# Learning binder design against a DUF494 family protein

The target is a DUF494 family protein from Deferribacterales, possibly a single domain of it: MEKFVIALNLVIDYIDSSDKVSEKDLADYLQSTGFEDNEIRQVLAVLDMNSFAPFAGYRYFSRKERNIFTDESMNYLQKLHITGVMDMVSLETVIESLLDTDNYRIGVEQVKNHVLFCLMEKKSLFAESAGDYEEYDH

The starting design is a 73-residue minibinder: SRFREFDRLMQPFYRAYDKVRAGEELTEEEKAEVRAKRERFVERFPEAKGVFQHMVGLDKDEREAYAKYLVNQ

The predicted pose of the binder on its target:
């Protein structure tokens, strides 16, 4: 379980530092790091790149978003969108959650951590470990 | 709302992270506070342990090196 989160962190950083991101590139990177095929398949299943890869396009940032996100943050979010690493609904959820913070300026590290949280929610990891989360009735 | 809880619990770590990256040192009181909040966060979100590696001042090269060490144990 901890290895799964470590692999997600590596993928999130890989996207930021690489010019090309494909499912094969991610698999090769994780294998070169020492992850086994079963562990790699679990990570790629959460990303679900094969289902969304053909829908890549520009995500235009509003003036409000450009005022809050640094250039580095917007470039990273665009890479997620263009590569199809994150589906559009999940990407918009991450952006909305970041804009709903009290921060006046949002850097790429905060974006990466919210992306990590979103991907872990997709796997339902927090539901089993959260305890009494379910009594939210509003 | 789990996003809101996650973000709120992360704020102390973002502040500490920014100080360290700016070249400032945390006081002993600040270090103790970070340790206490890390324990509470991991208790609440044990699957997010890797997020704390980001928050303790590792850059991405350092995170990669640490991951390689852990995976190849």
């Amino acid at each position: 379980m901890e290895k799964f989160v470590i692999a997600l962190n590596l993928v999130i950083d890989y996207i930021d530092s690489s010019d090309k991101v494909s499912e094969k590139d991610l698999a090769d990177y994780l294998q070169s790091t020492g992850f086994e095929d079963n562990e790699i398949r679990q990570v790629l299943a959460v990303l679900d790149m094969n289902s969304f890869a053909p829908f890549a396009g520009y995500r235009y940032f509003s003036r409000k978003e450009r005022n809050i996100f640094t250039d580095e943050s917007m470039n990273y979010l665009q890479k997620l969108h263009i590569t199809g690493v994150m589906d559009m609904v999940s990407l918009e959820t991450v952006i909305e959650s970041l804009l709903d913070t009290d921060n006046y300026r949002i850097g790429v590290e905060q974006v990466k951590n919210h992306v990590l949280f979103c991907l872990m929610e997709k796997k339902s990891l927090f539901a089993e470990s959260a305890g009494d989360y379910e009594e939210y009735d509003h | 709302s789990r996003f809101r809880e996650f973000d709120r619990l992360m704020q102390p770590f973002y502040r500490a992270y920014d100080k360290v990256r700016a070249g400032e040192e945390l006081t002993e009181e600040e270090k103790a506070e970070v340790r206490a909040k890390r324990e509470r966060f991991v208790e609440r979100f044990p699957e997010a342990k890797g997020v704390f590696q980001h928050m303790v001042g590792l850059d991405k090269d350092e995170r990669e090196a640490y991951a390689k060490y852990l995976v190849n144990q």

All structures and effects described here are computed predictions, and none has been verified by measurement.

## 1. A16→V

Problem: A16, in the binder's first helix, has no lasting contact with the target. Is A16→V predicted to make the binder stickier?

Solution: Yes, stickier in the model, and this mutant becomes the best design so far. V16 makes no lasting contact either, and the binder's H54 loses a hydrogen bond to target E109, so the contacts do not explain the gain.

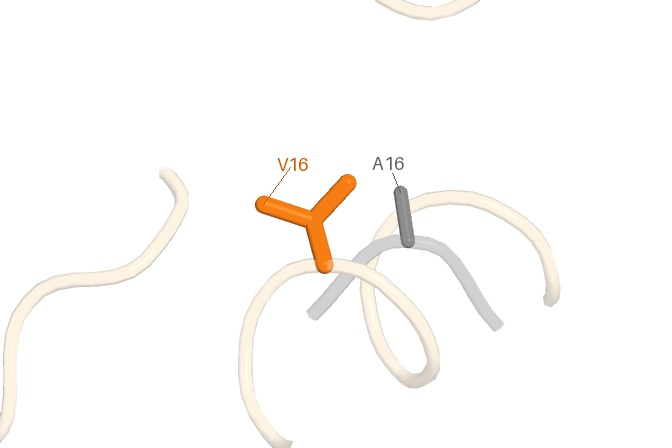
A16→V, with the old side chain gray and the new one orange; target residues, blue in these close-ups, are too distant to appear here. Throughout, dashed lines are the polar contacts of just the one model drawn; the discussion ignores those that don't recur across predictions.

## 2. R2→Y and F3→Q

Problem: In helix 1, R2 lies against target F117 and forms a salt bridge with E121, while F3 rests on target S97, H114 and F117. What affinity change is expected from R2→Y with F3→Q?

Solution: A large predicted decrease, and the model cannot place the mutant reliably. Losing a charge pair and a buried ring together may loosen this end of the helix.

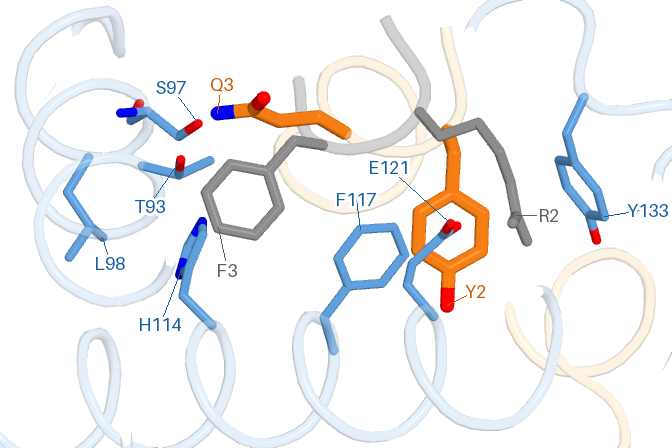
R2→Y and F3→Q laid onto the earlier design's pose, near target S97, H114, F117 and E121.

## 3. F3→Y and E64→F

Problem: F3 sits against target S97, H114 and F117. E64, in helix 4, touches target L10 and hydrogen-bonds to Y29. Do F3→Y and E64→F hurt predicted binding?

Solution: Yes, badly, and no dependable pose emerges. Position 3 may lack room for a hydroxyl, or position 64 for a phenyl ring; the pair cannot tell us which.

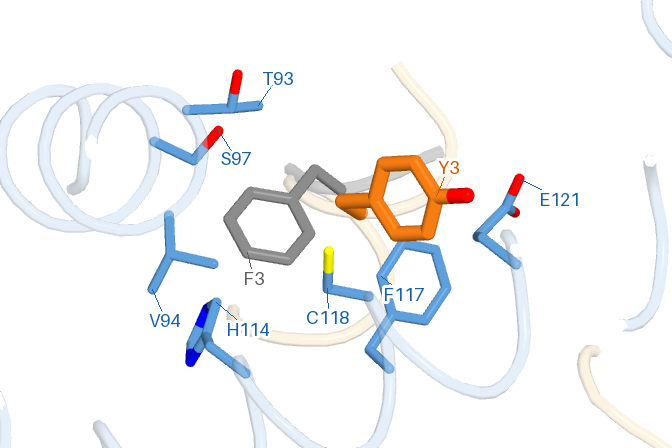
F3→Y laid onto the earlier design's pose, among target T93, S97, H114 and F117.

## 4. D7→S, A48→L, Q53→E and R63→K

Problem: D7, in helix 1, touches target T101 and hydrogen-bonds to Q110 and H114. In helix 3, A48 touches target M120 and Q53 has no stable partner. R63, in helix 4, forms salt bridges with target D13 and E109. Are D7→S, A48→L, Q53→E and R63→K likely to strengthen binding?

Solution: Yes, likely, and all four are carried forward. The pose shifts. S7 hydrogen-bonds to the backbone of target S97, K63 keeps both salt bridges, and E53 stays free. L48 reaches target L116, M120 and F126, plausibly covering this hydrophobic patch better than alanine, though no single substitution can take the credit.

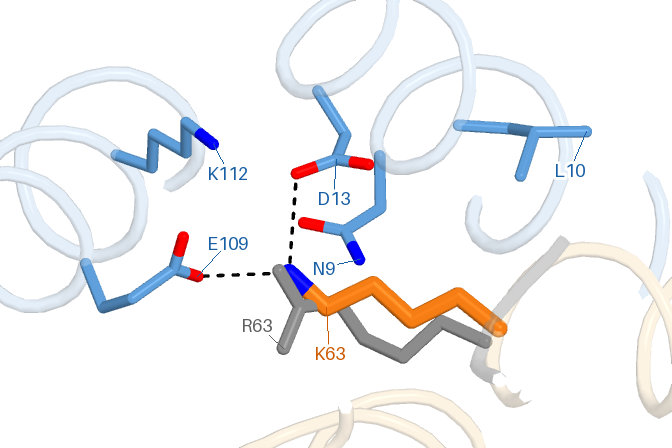
R63→K beside target D13, E109 and K112.

## 5. E64→L

Problem: E64 hydrogen-bonds to target Y29. Is E64→L predicted to be a gain-of-affinity substitution?

Solution: No, predicted affinity is about unchanged, and E64 stays. Leucine gives up the bond but leans on target L10 and T33, apparently an even trade.

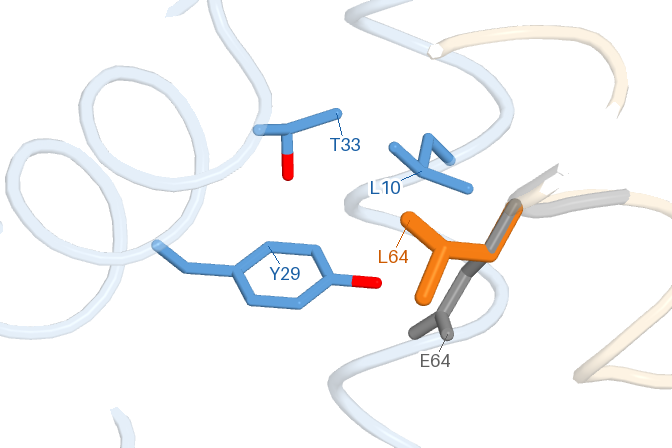
E64→L near target L10, Y29 and T33.

## 6. F45→L and G50→Y

Problem: F45, in a binder loop, contacts target F117 and F126. G50, in helix 3, only grazes target E2 and I6. Do F45→L and G50→Y make the modelled binding better?

Solution: No, the mutant is predicted to bind much worse. L45 keeps F117 but loses F126. Y50 meets target E2, while the binder's Y66 loses its hold on E2 and I6. A thinned aromatic cluster or crowding by the new tyrosine could be responsible.

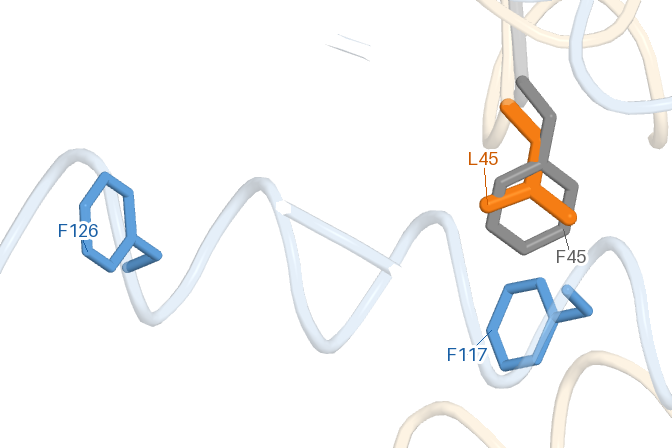
F45→L beside target F117 and F126.

## 7. Y14→L

Problem: Y14, in helix 1, lies across target N103, Q110 and H114 and hydrogen-bonds to H114. Is Y14→L expected to make the binder stickier?

Solution: No, less sticky in the prediction. Leucine retains only Q110. Tyrosine probably suits this polar surface because it offers both a broad ring and a hydroxyl.

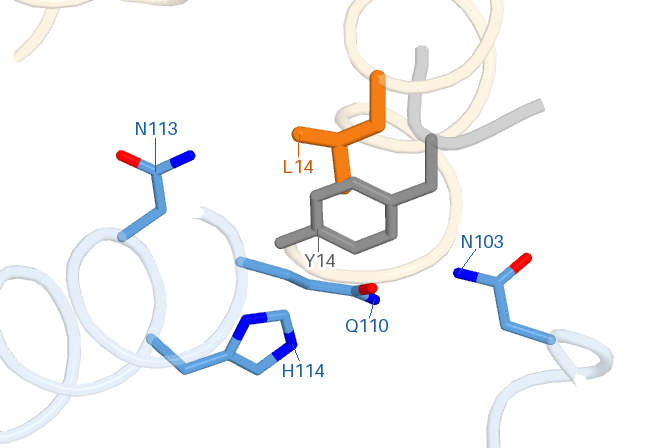
Y14→L near target N103, Q110, N113 and H114.

## 8. K63→F and Y66→G

Problem: In helix 4, K63 pairs with target D13 and E109 but sits near the like-charged K112. Y66 touches target I6 and hydrogen-bonds to E2. What is the expected affinity change for K63→F with Y66→G?

Solution: None to speak of in the model, so neither is kept. G66 loses contact, while F63 settles on target I6, N9 and L10. That nonpolar contact, with relief from K112, may offset the lost salt bridges and tyrosine.

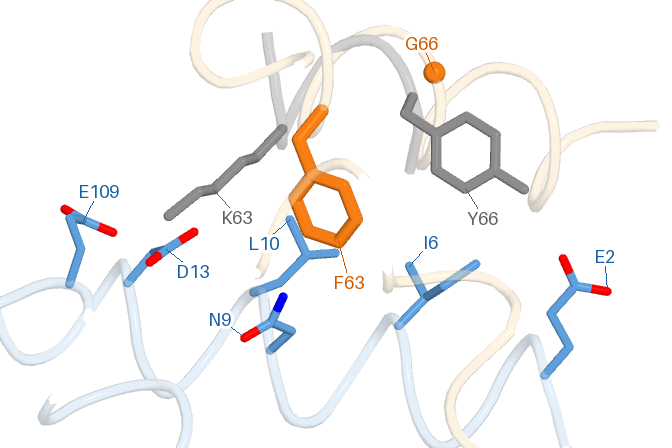
K63→F and Y66→G near target E2, I6, N9, L10 and D13.

## 9. F3→M, F45→W, V51→T and E64→H

Problem: F3 fills a target pocket that includes V94, F117 and C118, and F45 meets target F117 and F126. V51, in helix 3, touches target V5, I6, N9 and L116, while E64 bonds to target Y29. Do F3→M, F45→W, V51→T and E64→H hurt predicted binding?

Solution: Yes, they hurt it. M3 loses V94, W45 keeps both partners, and H64 hydrogen-bonds to target T33. T51 swaps its nonpolar contacts for a hydrogen bond to N9, which is a plausible cost, though not one tested alone.

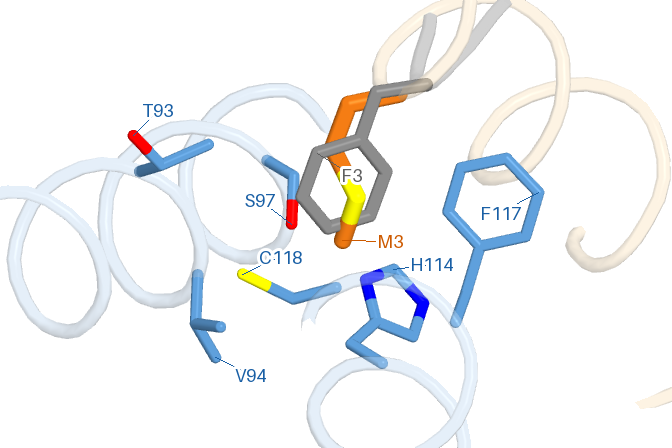
F3→M among target T93, V94, S97, H114, F117 and C118.

## 10. A67→M

Problem: A67, in helix 4, nestles against target L10 and F35. Is A67→M likely to strengthen binding?

Solution: No, it probably weakens it greatly. Methionine touches target I6 and L10 but loses F35, and the binder's V51 and M55 lose target L116 and I6, respectively. The longer side chain seems to wedge apart closely fitted surfaces.

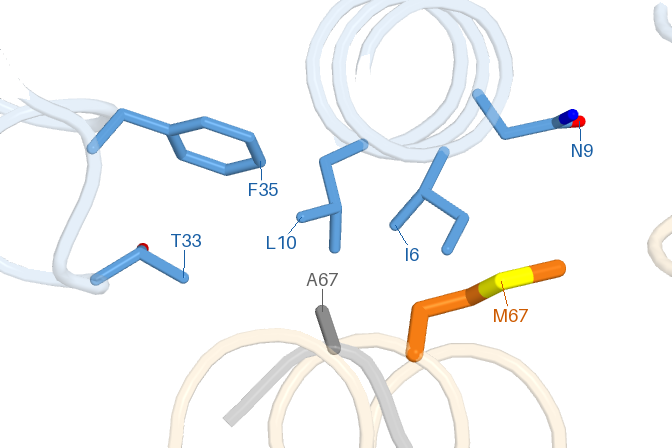
A67→M near target I6, L10 and F35.

## 11. Y14→E and L48→T

Problem: Y14 spans target N103, Q110 and H114, and L48 covers target L116, M120 and F126. Are Y14→E and L48→T predicted to raise affinity?

Solution: No, computed affinity falls sharply. E14 keeps Q110 and the hydrogen bond to H114 but loses N103, while T48 loses L116. Both cover less surface, suggesting that preserving a hydrogen bond is not enough.

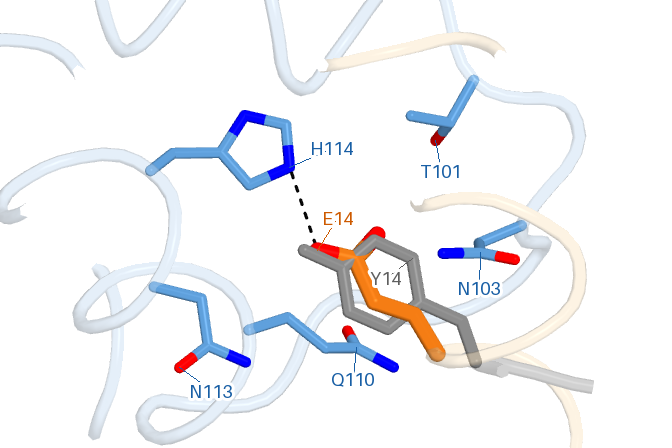
Y14→E near target N103, Q110 and H114.

## 12. S7→N, M10→R, L70→R and V71→I

Problem: In helix 1, S7 bonds to the backbone of target S97 and M10 touches N113. In helix 4, L70 rests on target K3 and I6, and V71 on G34 and F35. Do S7→N, M10→R, L70→R and V71→I improve modelled binding?

Solution: No, predicted binding is far worse, and the model finds no trustworthy placement. All four add bulk, and R70 would bring positive charge near target K3, but the cause remains uncertain.

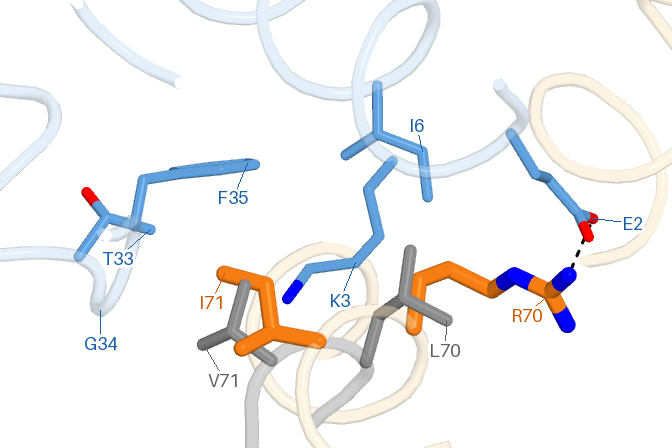
L70→R and V71→I laid onto the earlier design's pose, near target K3, I6, G34 and F35.

## 13. R38→A and Y66→F

Problem: R38, in helix 2, has no regular target partner. Y66 touches target I6 and hydrogen-bonds to E2. Are R38→A and Y66→F predicted to make the binder stickier?

Solution: Yes, stickier in the model, giving a new best design so far. A38 stays clear of the target, and F66 keeps I6, so the bond to E2 appears dispensable. The binder's Y14 gains a hydrogen bond to target N113, but which substitution helps is unclear.

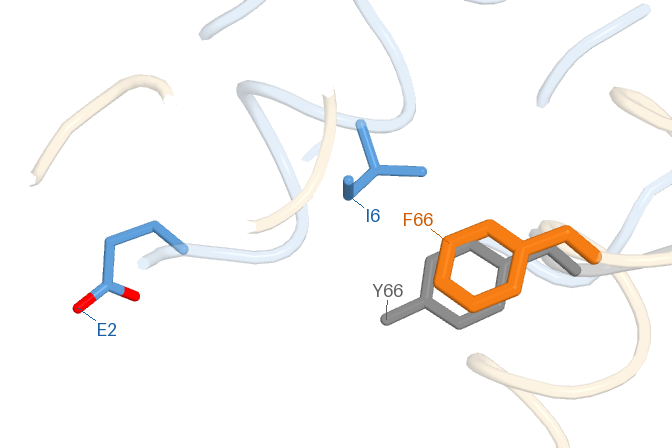
Y66→F beside target E2 and I6.

## 14. Y14→D and K68→L

Problem: Y14 touches target Q110 and hydrogen-bonds to N113 and H114. K68, in helix 4, just brushes target T33. What affinity change is expected from Y14→D with K68→L?

Solution: A large predicted decrease. L68 rests on T33. D14 touches Q110 and bonds to target N103, but loses N113 and H114. Although K68→L may contribute, this fits the earlier signs that position 14 needs tyrosine's reach.

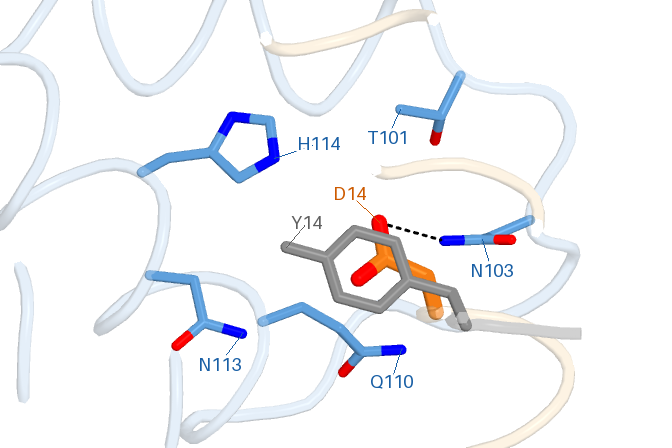
Y14→D near target N103, Q110, N113 and H114.

## 15. S1→Y, R4→Y, E64→M and L70→Q

Problem: S1, at the binder's tip, is unengaged, and R4 forms a salt bridge with target D100. E64 bonds to target Y29, and L70 touches target K3 and I6. Do S1→Y, R4→Y, E64→M and L70→Q hurt predicted binding?

Solution: Yes, severely. Y1 stays unengaged, Y4 touches D100 without a charge pair, M64 meets target Y29 and T33, and Q70 keeps only I6. Since leucine was tolerated at 64, the lost salt bridge and the polar residue at 70 are likelier causes.

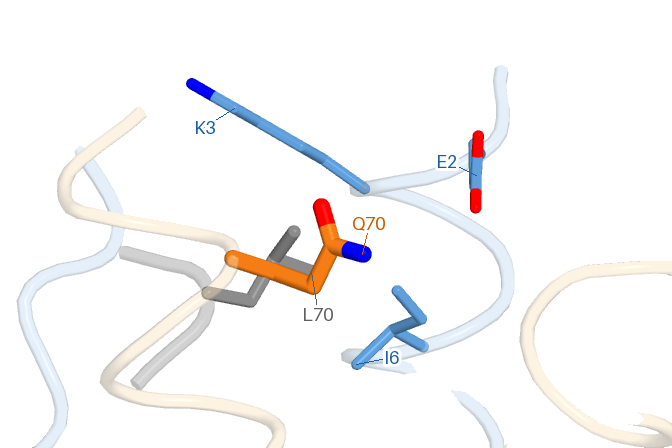
L70→Q near target E2, K3 and I6.

## 16. K63→N

Problem: K63 forms salt bridges with target D13 and E109. Is K63→N likely to strengthen binding?

Solution: No, it probably weakens it a great deal. Asparagine makes no lasting contact, and the binder's V51 and M55 lose target partners too. Phenylalanine, tried alongside Y66→G, replaced the salt bridges with nonpolar contact; asparagine seems to offer nothing in exchange.

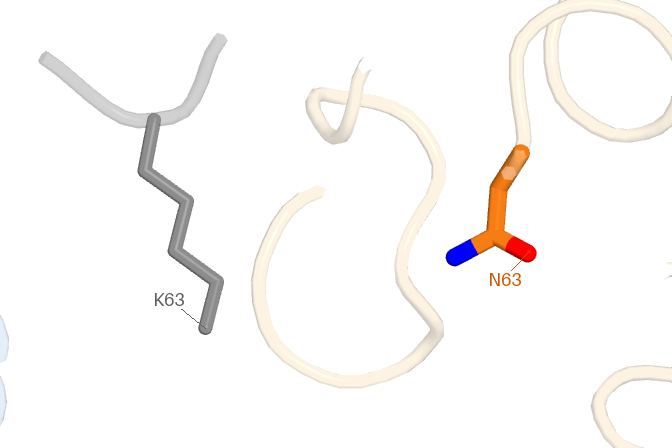
K63→N with the old binder laid onto the new pose, and no target residue near enough to draw.

## 17. R4→K, F6→Y, R15→K and E47→V

Problem: In helix 1, R4 and R15 pair with target D100 and D102, respectively, and F6 lies on target N113, H114 and F117. E47, in helix 3, touches target F126 and bonds to the A127 backbone. Are R4→K, F6→Y, R15→K and E47→V predicted to raise affinity?

Solution: No, computed affinity drops steeply. Y6 keeps its contacts and adds a bond to the N113 backbone. V47 touches target M120 and F126 but loses the A127 bond. Neither lysine keeps its salt bridge, perhaps for lack of arginine's reach, so conserving charge need not conserve a contact.

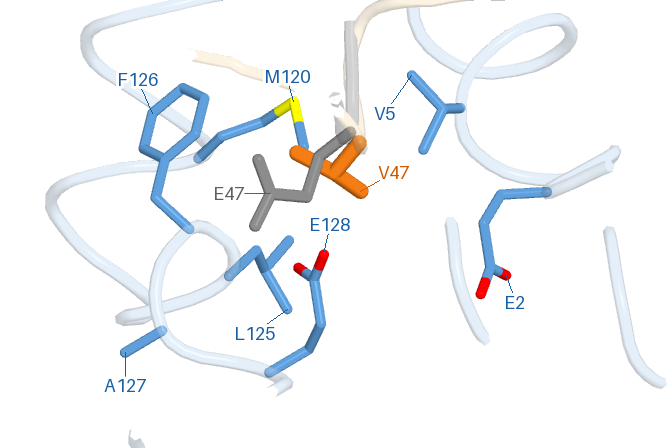
E47→V near target M120, F126 and A127.

## 18. M10→E and Q11→K

Problem: In helix 1, M10 scarcely reaches target N113, and Q11 touches target T101. Do M10→E and Q11→K make the modelled binding better?

Solution: Yes, predicted binding goes up, and both are carried forward. E10 hydrogen-bonds to target Q110 and H114, while K11 forms a salt bridge with target D102. Both appear well matched to this polar surface, though their shares cannot be separated.

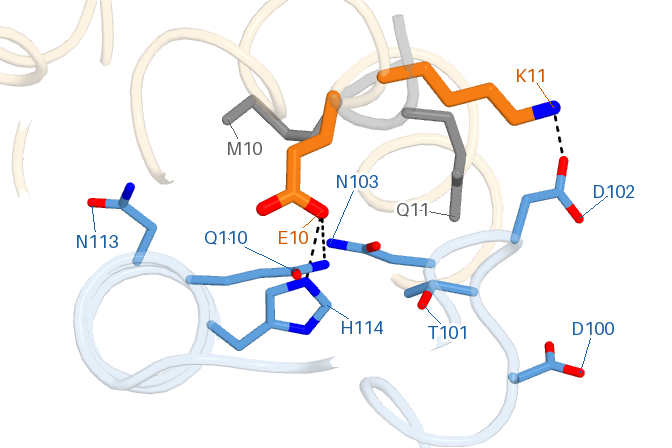
M10→E and Q11→K near target D102, Q110, N113 and H114.

## 19. F52→T and A67→W

Problem: F52, in helix 3, touches target N113, and A67 fits against target L10 and F35. Are F52→T and A67→W expected to make the binder stickier?

Solution: No, far less sticky in the prediction, with no reliable pose. Tryptophan probably overfills a site that already disfavored methionine, and losing the ring at 52 may add to the cost.

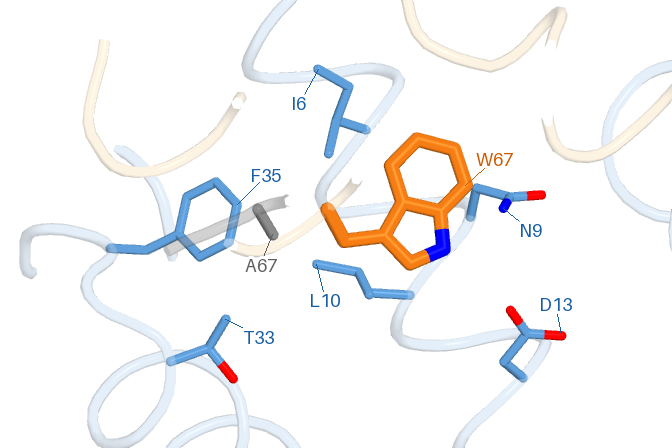
A67→W laid onto the earlier design's pose, near target I6, L10 and F35.

## What this target wants from a binder

The best design overall is mutant 18, predicted to bind far better than the start, with a confidently modelled interface. It carries D7→S, M10→E, Q11→K, A16→V, R38→A, A48→L, Q53→E, R63→K and Y66→F.

Its sequence is: SRFREFSRLEKPFYRVYDKVRAGEELTEEEKAEVRAKAERFVERFPELKGVFEHMVGLDKDEKEAFAKYLVNQ

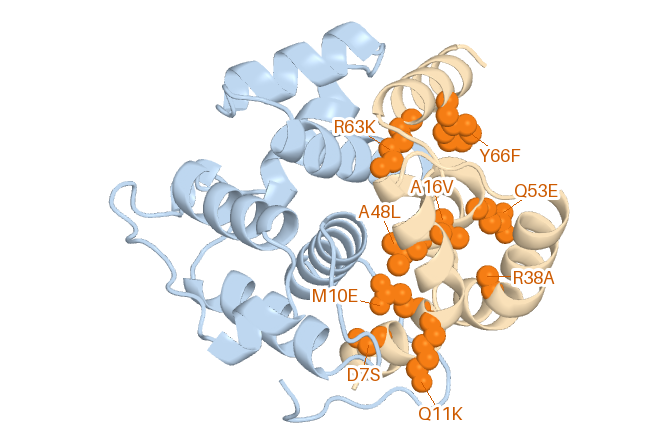
The final complex, with the target pale blue, the binder pale orange and side chains that differ from the start as orange spheres.

The predictions favor covering two hydrophobic regions. Around target L116, F117, M120 and F126, the binder uses aromatic rings at 3, 6 and 45 and leucine at 48. Around target V5, I6, L10 and F35, it uses the nonpolar V51, M55, F66, L70 and V71, with a small alanine at 67.

On the polar surface, they favor tyrosine at 14 and an acid at 10, facing target Q110 and its neighbors. Binder R2, R4, K11 and K63 supply positive partners for target E121, D100, D102 and the D13/E109 pair, respectively. Position 64 accepts glutamate or leucine.

Single substitutions give the clearest warnings: the predictions disfavor added bulk at 67, trading the ring at 14 for leucine, and a short, neutral side chain at 63. Less certainly, since these changes come in groups, they argue against polar residues at 3, 48, 51 and 70, and against replacing the arginines at 2 and 4.